Designing a minibinder for an RNA 2',3'-cyclic phosphodiesterase

The target is an RNA 2',3'-cyclic phosphodiesterase from Planctomycetia. The site is a surface of strands and loops, rich in arginine and dotted with hydrophobic side chains.

Target sequence: MKPVRTFIAINLSSSARDAAESIMGDLAQCGDAVRTVHRENLHITLKFLGEIQIEETVNVCRVVTQAALMTPKFSVVASGTGAFPDRERLRVIWWGTTEGSEQLGALHDLIDQGLSNLGYPGETKKYHPHVTLARVRSRELDADQVRVVMDKYAEEPSVEFLAEEIVVYSSFLGPDGPRYEVVGRGQLG

The starting binder has 67 residues in three helices: MDKEFEKVKKAILEYAKKKGIKVDFDDIEDADKAFDVAEEMLDEKYGKGSDLAWIVFMLLDEHFFPQ

The two are predicted to dock like this:
Amino acid sequence: MKPVRTFIAINLSSSARDAAESIMGDLAQCGDAVRTVHRENLHITLKFLGEIQIEETVNVCRVVTQAALMTPKFSVVASGTGAFPDRERLRVIWWGTTEGSEQLGALHDLIDQGLSNLGYPGETKKYHPHVTLARVRSRELDADQVRVVMDKYAEEPSVEFLAEEIVVYSSFLGPDGPRYEVVGRGQLG
Amino acid sequence: MDKEFEKVKKAILEYAKKKGIKVDFDDIEDADKAFDVAEEMLDEKYGKGSDLAWIVFMLLDEHFFPQ
């Protein structure tokens, strides 16, 4: 029995990844206390499962396929910067969504319900669709410089793309950060 | 049950206890404390700028913040 870290996500279009890279480029210049995400790893999480048994990934993919079939394709607009937990306490720097946020929330809820039917605990945290751009540490952080970058990108670019597919990923942790492998895909209706 | 996260959580809680700090991993308001304790612990053990620290921060991010 081999456990595997598993999550479910929507990918960005190539143009959205290009725009995110521009923001991450400026964030990276804020110093070594800021670690940006690799372009290849950019995504909008729908549900993180943590470690599950590898044989359960088939059932997870079935839930995802069903949710995708029930969900018409929809537009997502990636726009605006923010931080978790908030702008005053910078830990995660993210790129938000405007159009499509309600549909992403509905899709999250549908998947969460389907996984609950398989016995996975329901999500207790509020869902906030976003693209993680960078993580920061408090020591040696120039937080004001990070906020200047966030303000530069507060309203532009705004990049529209079509959500067409849900992807189930395995995540493997290594010294250079996570590496993702596709386990399955579900095409939106 | 994320075994990687549970291992990290245990290490953070042990370190916090030695420092007289209480961390509640079920309380979002304790997130900053958990990150600060983790950073101090990792800097002491592995030196500043360790790549391992970023893996730990990612695990804490996944635990505390919205998906």

All structures and binding effects here are computed by a model rather than measured. Each variant makes several replacements in the binder and is compared with the working design, the best so far.

The first variant, E39→F with F65→M, underperforms in silico. On helix 2, E39 hydrogen-bonds to target S138 and the backbone of S138 and R139, which phenylalanine cannot do. On helix 3, methionine keeps F65's contacts with target F84, P85, R91 and V92, though a backbone bond to K125 goes. The lost polar contacts are a plausible cost.

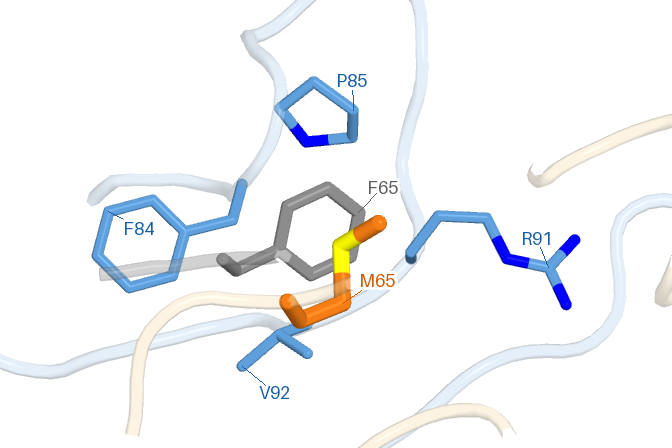
F65→M beside target F84, P85, R91 and V92, with the old side chain gray, the new one orange and target residues blue. Here and below, any dashes link polar atoms that lie close in one sampled model; the text follows the consensus of the predictions, so the two can differ.

E39→Q with D61→N is strongly disfavored by the calculation. Both replacements remove a negative charge near target arginines. Q39 still touches target R139 but loses the hydrogen bonds to that loop, while N61 on helix 3 gives up a salt bridge to target R135.

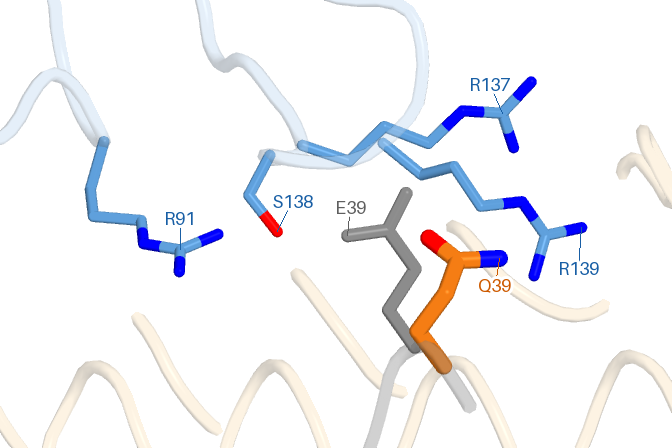
E39→Q with target R91, R137, S138 and R139.

Pairing D51→T with M58→F on helix 3 underperforms in silico. Threonine drops the salt bridge to target R35. Phenylalanine meets the same target residues as methionine, R135, L173 and P178, so its ring finds no new partner.

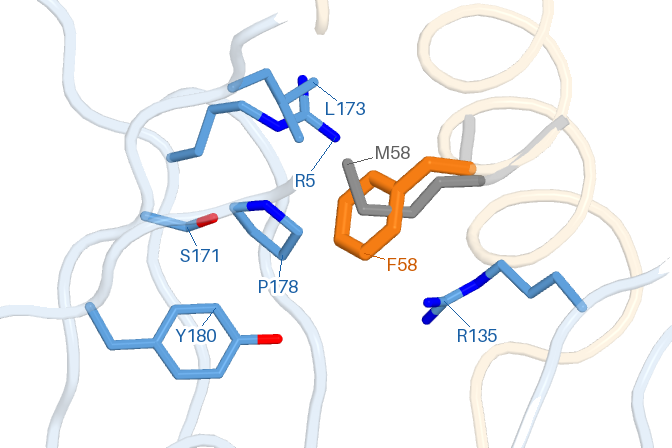
M58→F among target R135, L173, P178 and Y180.

D2→I with D51→N leaves the prediction about level. Near the binder's N-terminus, isoleucine loses a salt bridge to target R5 but also removes a negative charge beside target E51. N51 trades its salt bridge for hydrogen bonds to target R35 and the P175 backbone, which may compensate.

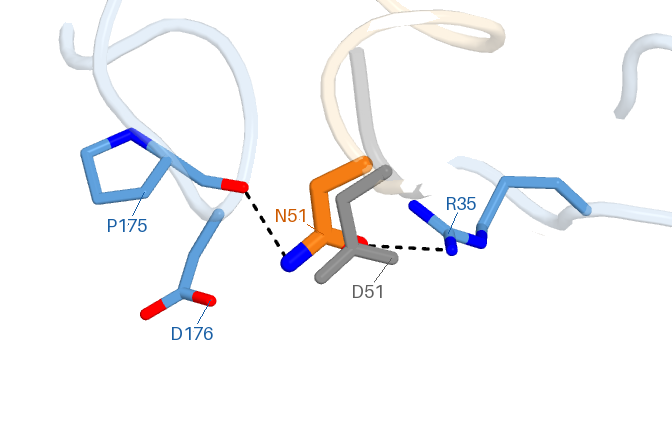
D51→N near target R35, P175 and D176.

The calculation heavily disfavors W54→L with F65→Q. No reliable bound arrangement emerges, so there are no new contacts to read. W54 on helix 3 had rested against target A33 to R35 and R135 to R137, a spread that leucine is probably too small to cover. Glutamine also puts a polar group where F65 met a hydrophobic patch.

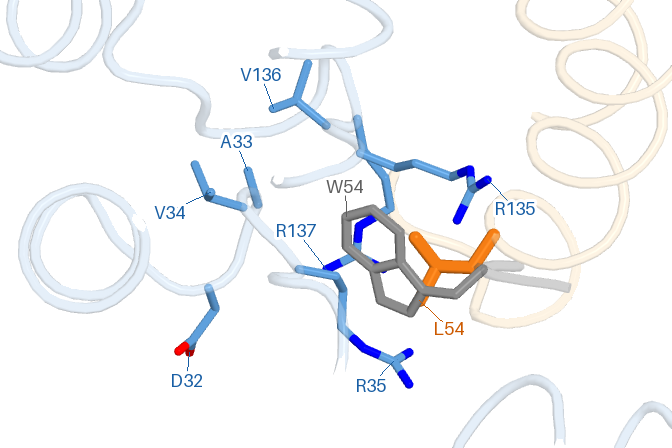
W54→L with target A33 to R35 and R135 to R137.

D2→E with Q67→H makes little difference in silico. E2 loses the salt bridge to target R5. At the C-terminus, histidine exchanges hydrogen bonds to target E123 and the F48 backbone for a backbone bond to T45. Both ends of the binder appear adaptable.

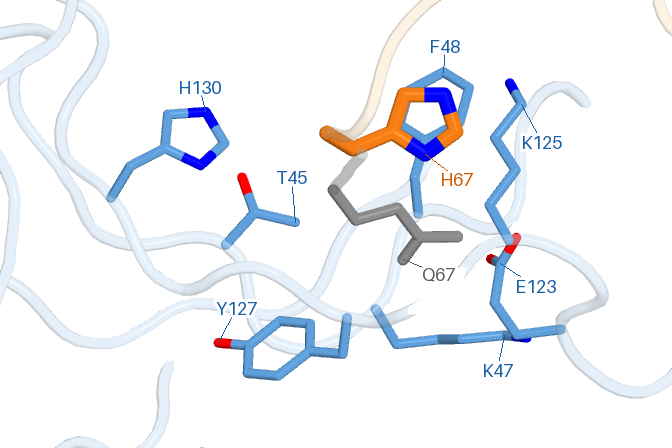
Q67→H near target T45, K47, F48 and E123.

E29→W with E39→L underperforms badly in silico, and the model cannot place the binder with confidence. These hydrophobic side chains on helix 2 can supply neither E29's salt bridge to target R89 nor E39's hydrogen bonds.

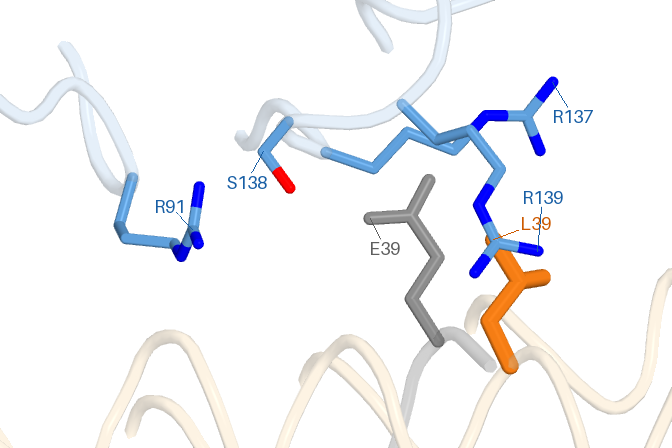
E39→L with target R91, R137, S138 and R139.

The combination D36→Q, W54→M, D61→E and F65→Y is disfavored by the calculation. On helix 2, Q36 loses a salt bridge to target R91 and a hydrogen bond to S138. M54 retains only target R35 and R135, and Y65 slips away from R91 and V92. E61 preserves the bridge to target R135, so the thinner contact elsewhere is the likelier cause.

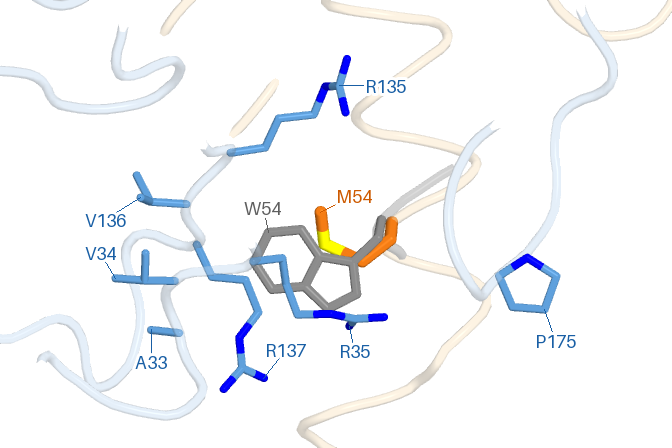
W54→M with target A33 to R35, R135 to R137 and P175.

Together, D2→Y, D36→Q, E39→W and E40→Q underperform by a wide margin in silico. Tryptophan lies along target R137 to R139 without glutamate's hydrogen bonds, and Q36 has no lasting partner. Y2 and Q40 only graze the target. Removing this much negative charge probably suits a basic surface poorly.

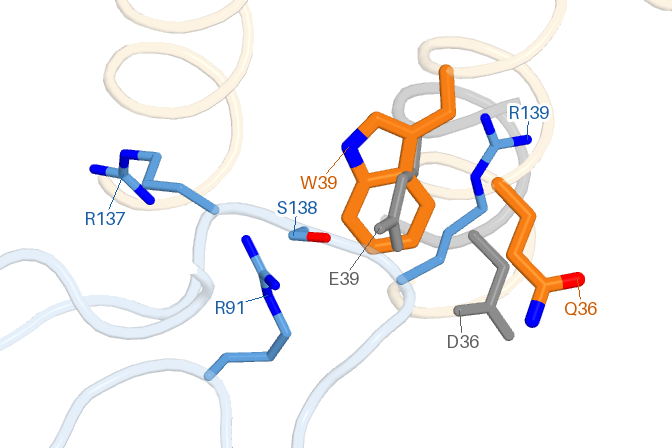
E39→W and D36→Q facing target R91, R137, S138 and R139.

E4→M, D32→L, F35→L and D61→P are jointly disfavored by the calculation. On helix 2, L32 gains target P85 but loses a salt bridge to R91, which L35 still touches. M4 makes a backbone bond to target E51. Proline forfeits the bridge to target R135 and may distort helix 3, where binder M58 loses target L173 and P178.

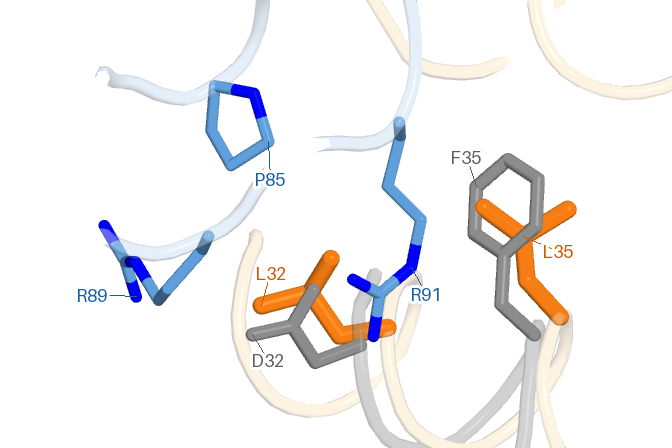
D32→L and F35→L beside target P85, R89 and R91.

With D61→A and P66→R, the calculation barely shifts. Alanine abandons the salt bridge to target R135. Near the end of helix 3, arginine leaves target F84 and H128 to pair with E123, though it sits close to positive K125. Either D61's bridge matters little or the new one offsets its loss.

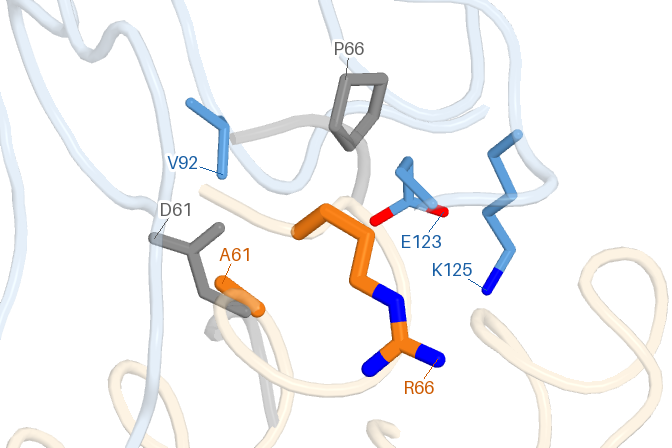
P66→R and D61→A near target V92, E123 and K125, with the old binder laid onto the new pose.

E39→N with F64→S underperforms in silico. The shorter asparagine hydrogen-bonds to target R137 instead of S138 and R139. Position 64 on helix 3 only brushes target K125 either way, which points toward position 39, although losing phenylalanine could also affect the binder's fold.

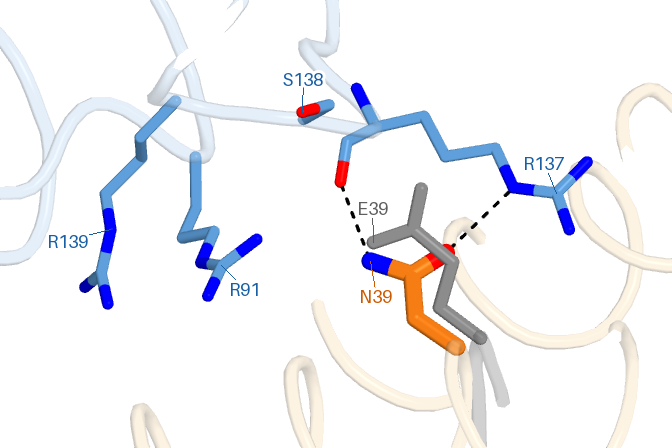
E39→N with target R91, R137, S138 and R139.

D32→Y with I55→E outperforms in silico and becomes the working design. Tyrosine lies against target P85, R89 and R91, where an aromatic ring suits both proline and the flat ends of arginines. D32's salt bridge to target R91 goes, but binder E39 now makes one. On helix 3, E55 contacts target G174 instead of L173. Either replacement could be responsible.

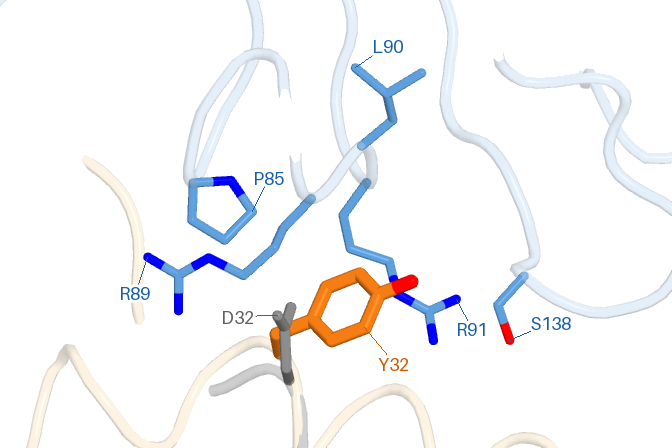
D32→Y against target P85, R89 and R91.

The calculation favors K3→R, M58→Q, D61→S and Q67→S, and all are carried forward. R3 keeps its backbone bond to target E51 and adds contact with target P3. Q58 stays against target R135 and P178, while S61 swaps the R135 salt bridge for a hydrogen bond. S67 moves from target T45 and F48 to Y127. Neutral polar groups seem acceptable beside R135, but the contacts do not single out a cause.

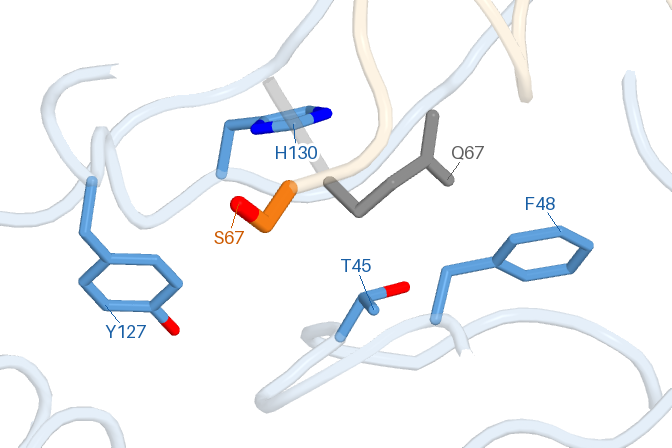
Q67→S near target T45, F48, Y127 and H130.

E4→M with F65→I performs about as well as the working design in silico and is not kept. M4 touches target L173 as glutamate did. Isoleucine holds target F84 and exchanges P85 for V92, suggesting that this patch can accept a nonaromatic hydrophobic side chain.

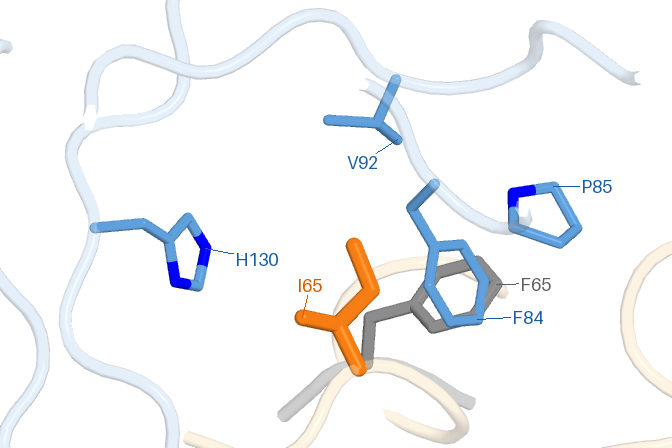
F65→I beside target F84, P85, V92 and H130.

D36→N with P66→E is favored by the calculation, and both join the working design. Asparagine hydrogen-bonds to target R91 in place of the salt bridge, and the bond to S138 goes. Where proline touched target K125, glutamate hydrogen-bonds to T45 and T132 and rests against H130. These threonine hydroxyls suit a carboxylate and may explain the gain.

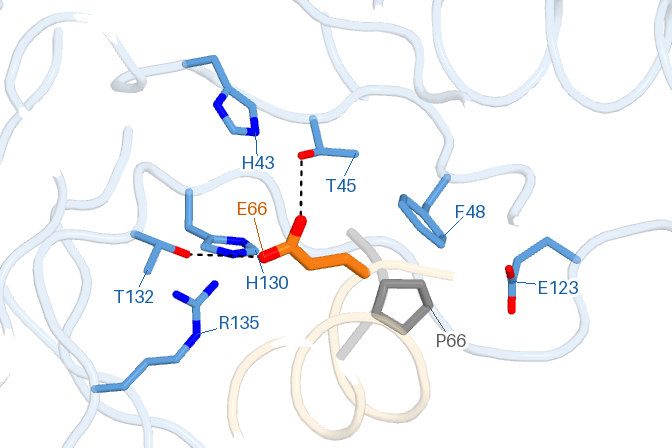
P66→E among target H43, T45, H130 and T132.

F35→W, D43→E, W54→L and H63→M underperform severely in silico, with no dependable pose. Previously, F35 lay against target R91, D43 scarcely reached R139, and H63 made a backbone bond to K125. Leucine at 54 again accompanies an uncertain complex, which suggests that the tryptophan's broad contact matters.

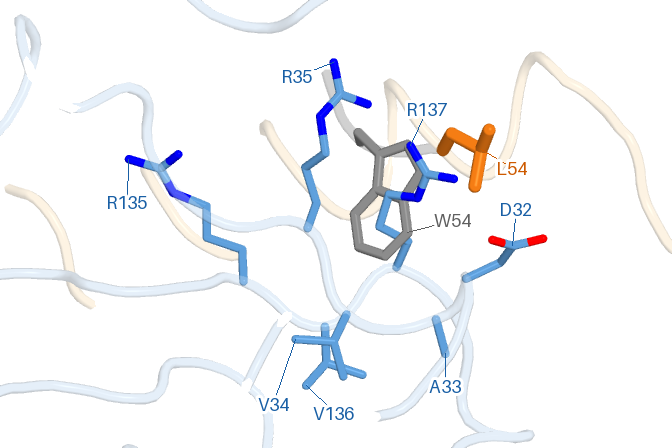
W54→L with target A33 to R35 and R135 to R137.

E4→Q, F57→Y, H63→F and F64→I are sharply disfavored by the calculation. Q4 gains a hydrogen bond to target R5, and Y57 keeps contact with R137. F63 meets target F48, while I64 takes over the backbone bond to K125. Binder K48 and G49 lose touch with target R139 and R137, but the contacts hardly explain so large a drop.

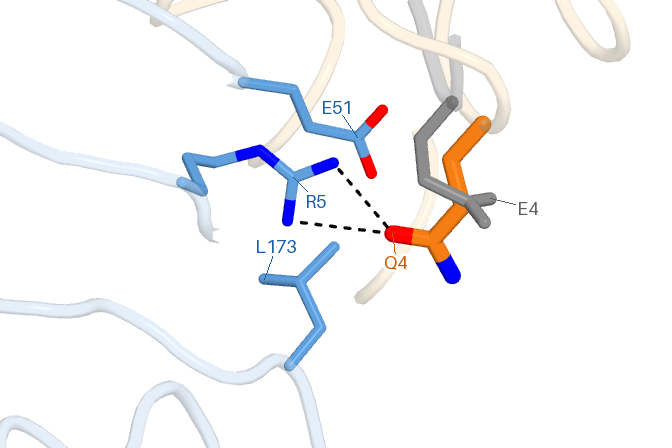
E4→Q near target R5, E51 and L173.

The overall best design carries K3→R, D32→Y, D36→N, I55→E, M58→Q, D61→S, P66→E and Q67→S. It far outperforms the start in silico, and its predicted interface is confident.

Final sequence: MDREFEKVKKAILEYAKKKGIKVDFDDIEDAYKAFNVAEEMLDEKYGKGSDLAWEVFQLLSEHFFES

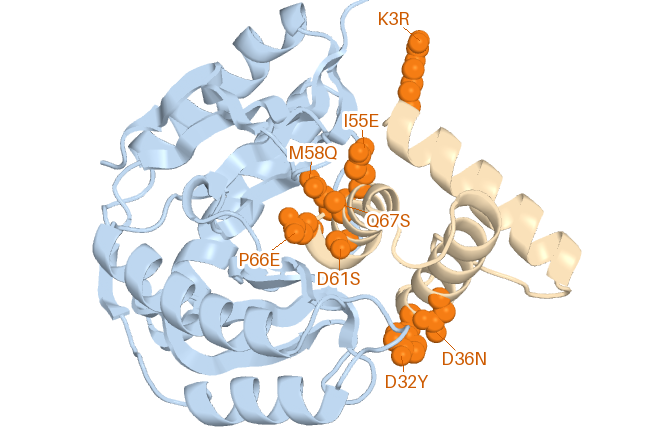
The final complex, with the target pale blue, the binder pale orange and side chains that differ from the start as orange spheres.

Since no replacement is tested alone, the lessons are inferences. The predictions favor glutamate at binder position 39, bonded to target R91, S138 and R139, and tryptophan at 54, spanning the target segments around R35 and R135. Every variant that replaces either underperforms. At 65, they favor phenylalanine or isoleucine against the target F84 patch, while variants with methionine, tyrosine or glutamine fare worse.

Around these anchors, the favored designs place tyrosine at 32 and asparagine at 36 beside target R91, neutral polar residues at 58 and 61 beside R135, and glutamate at 66 toward T45 and T132. They keep an acid at 62 paired with target R5, though this position is untested, and a hydrogen-bonding partner at 51 for target R35. The binder's ends look forgiving, and not every target arginine needs a salt bridge. On these predictions, the things to avoid are shrinking W54, giving up E39's carboxylate and putting proline in the middle of helix 3.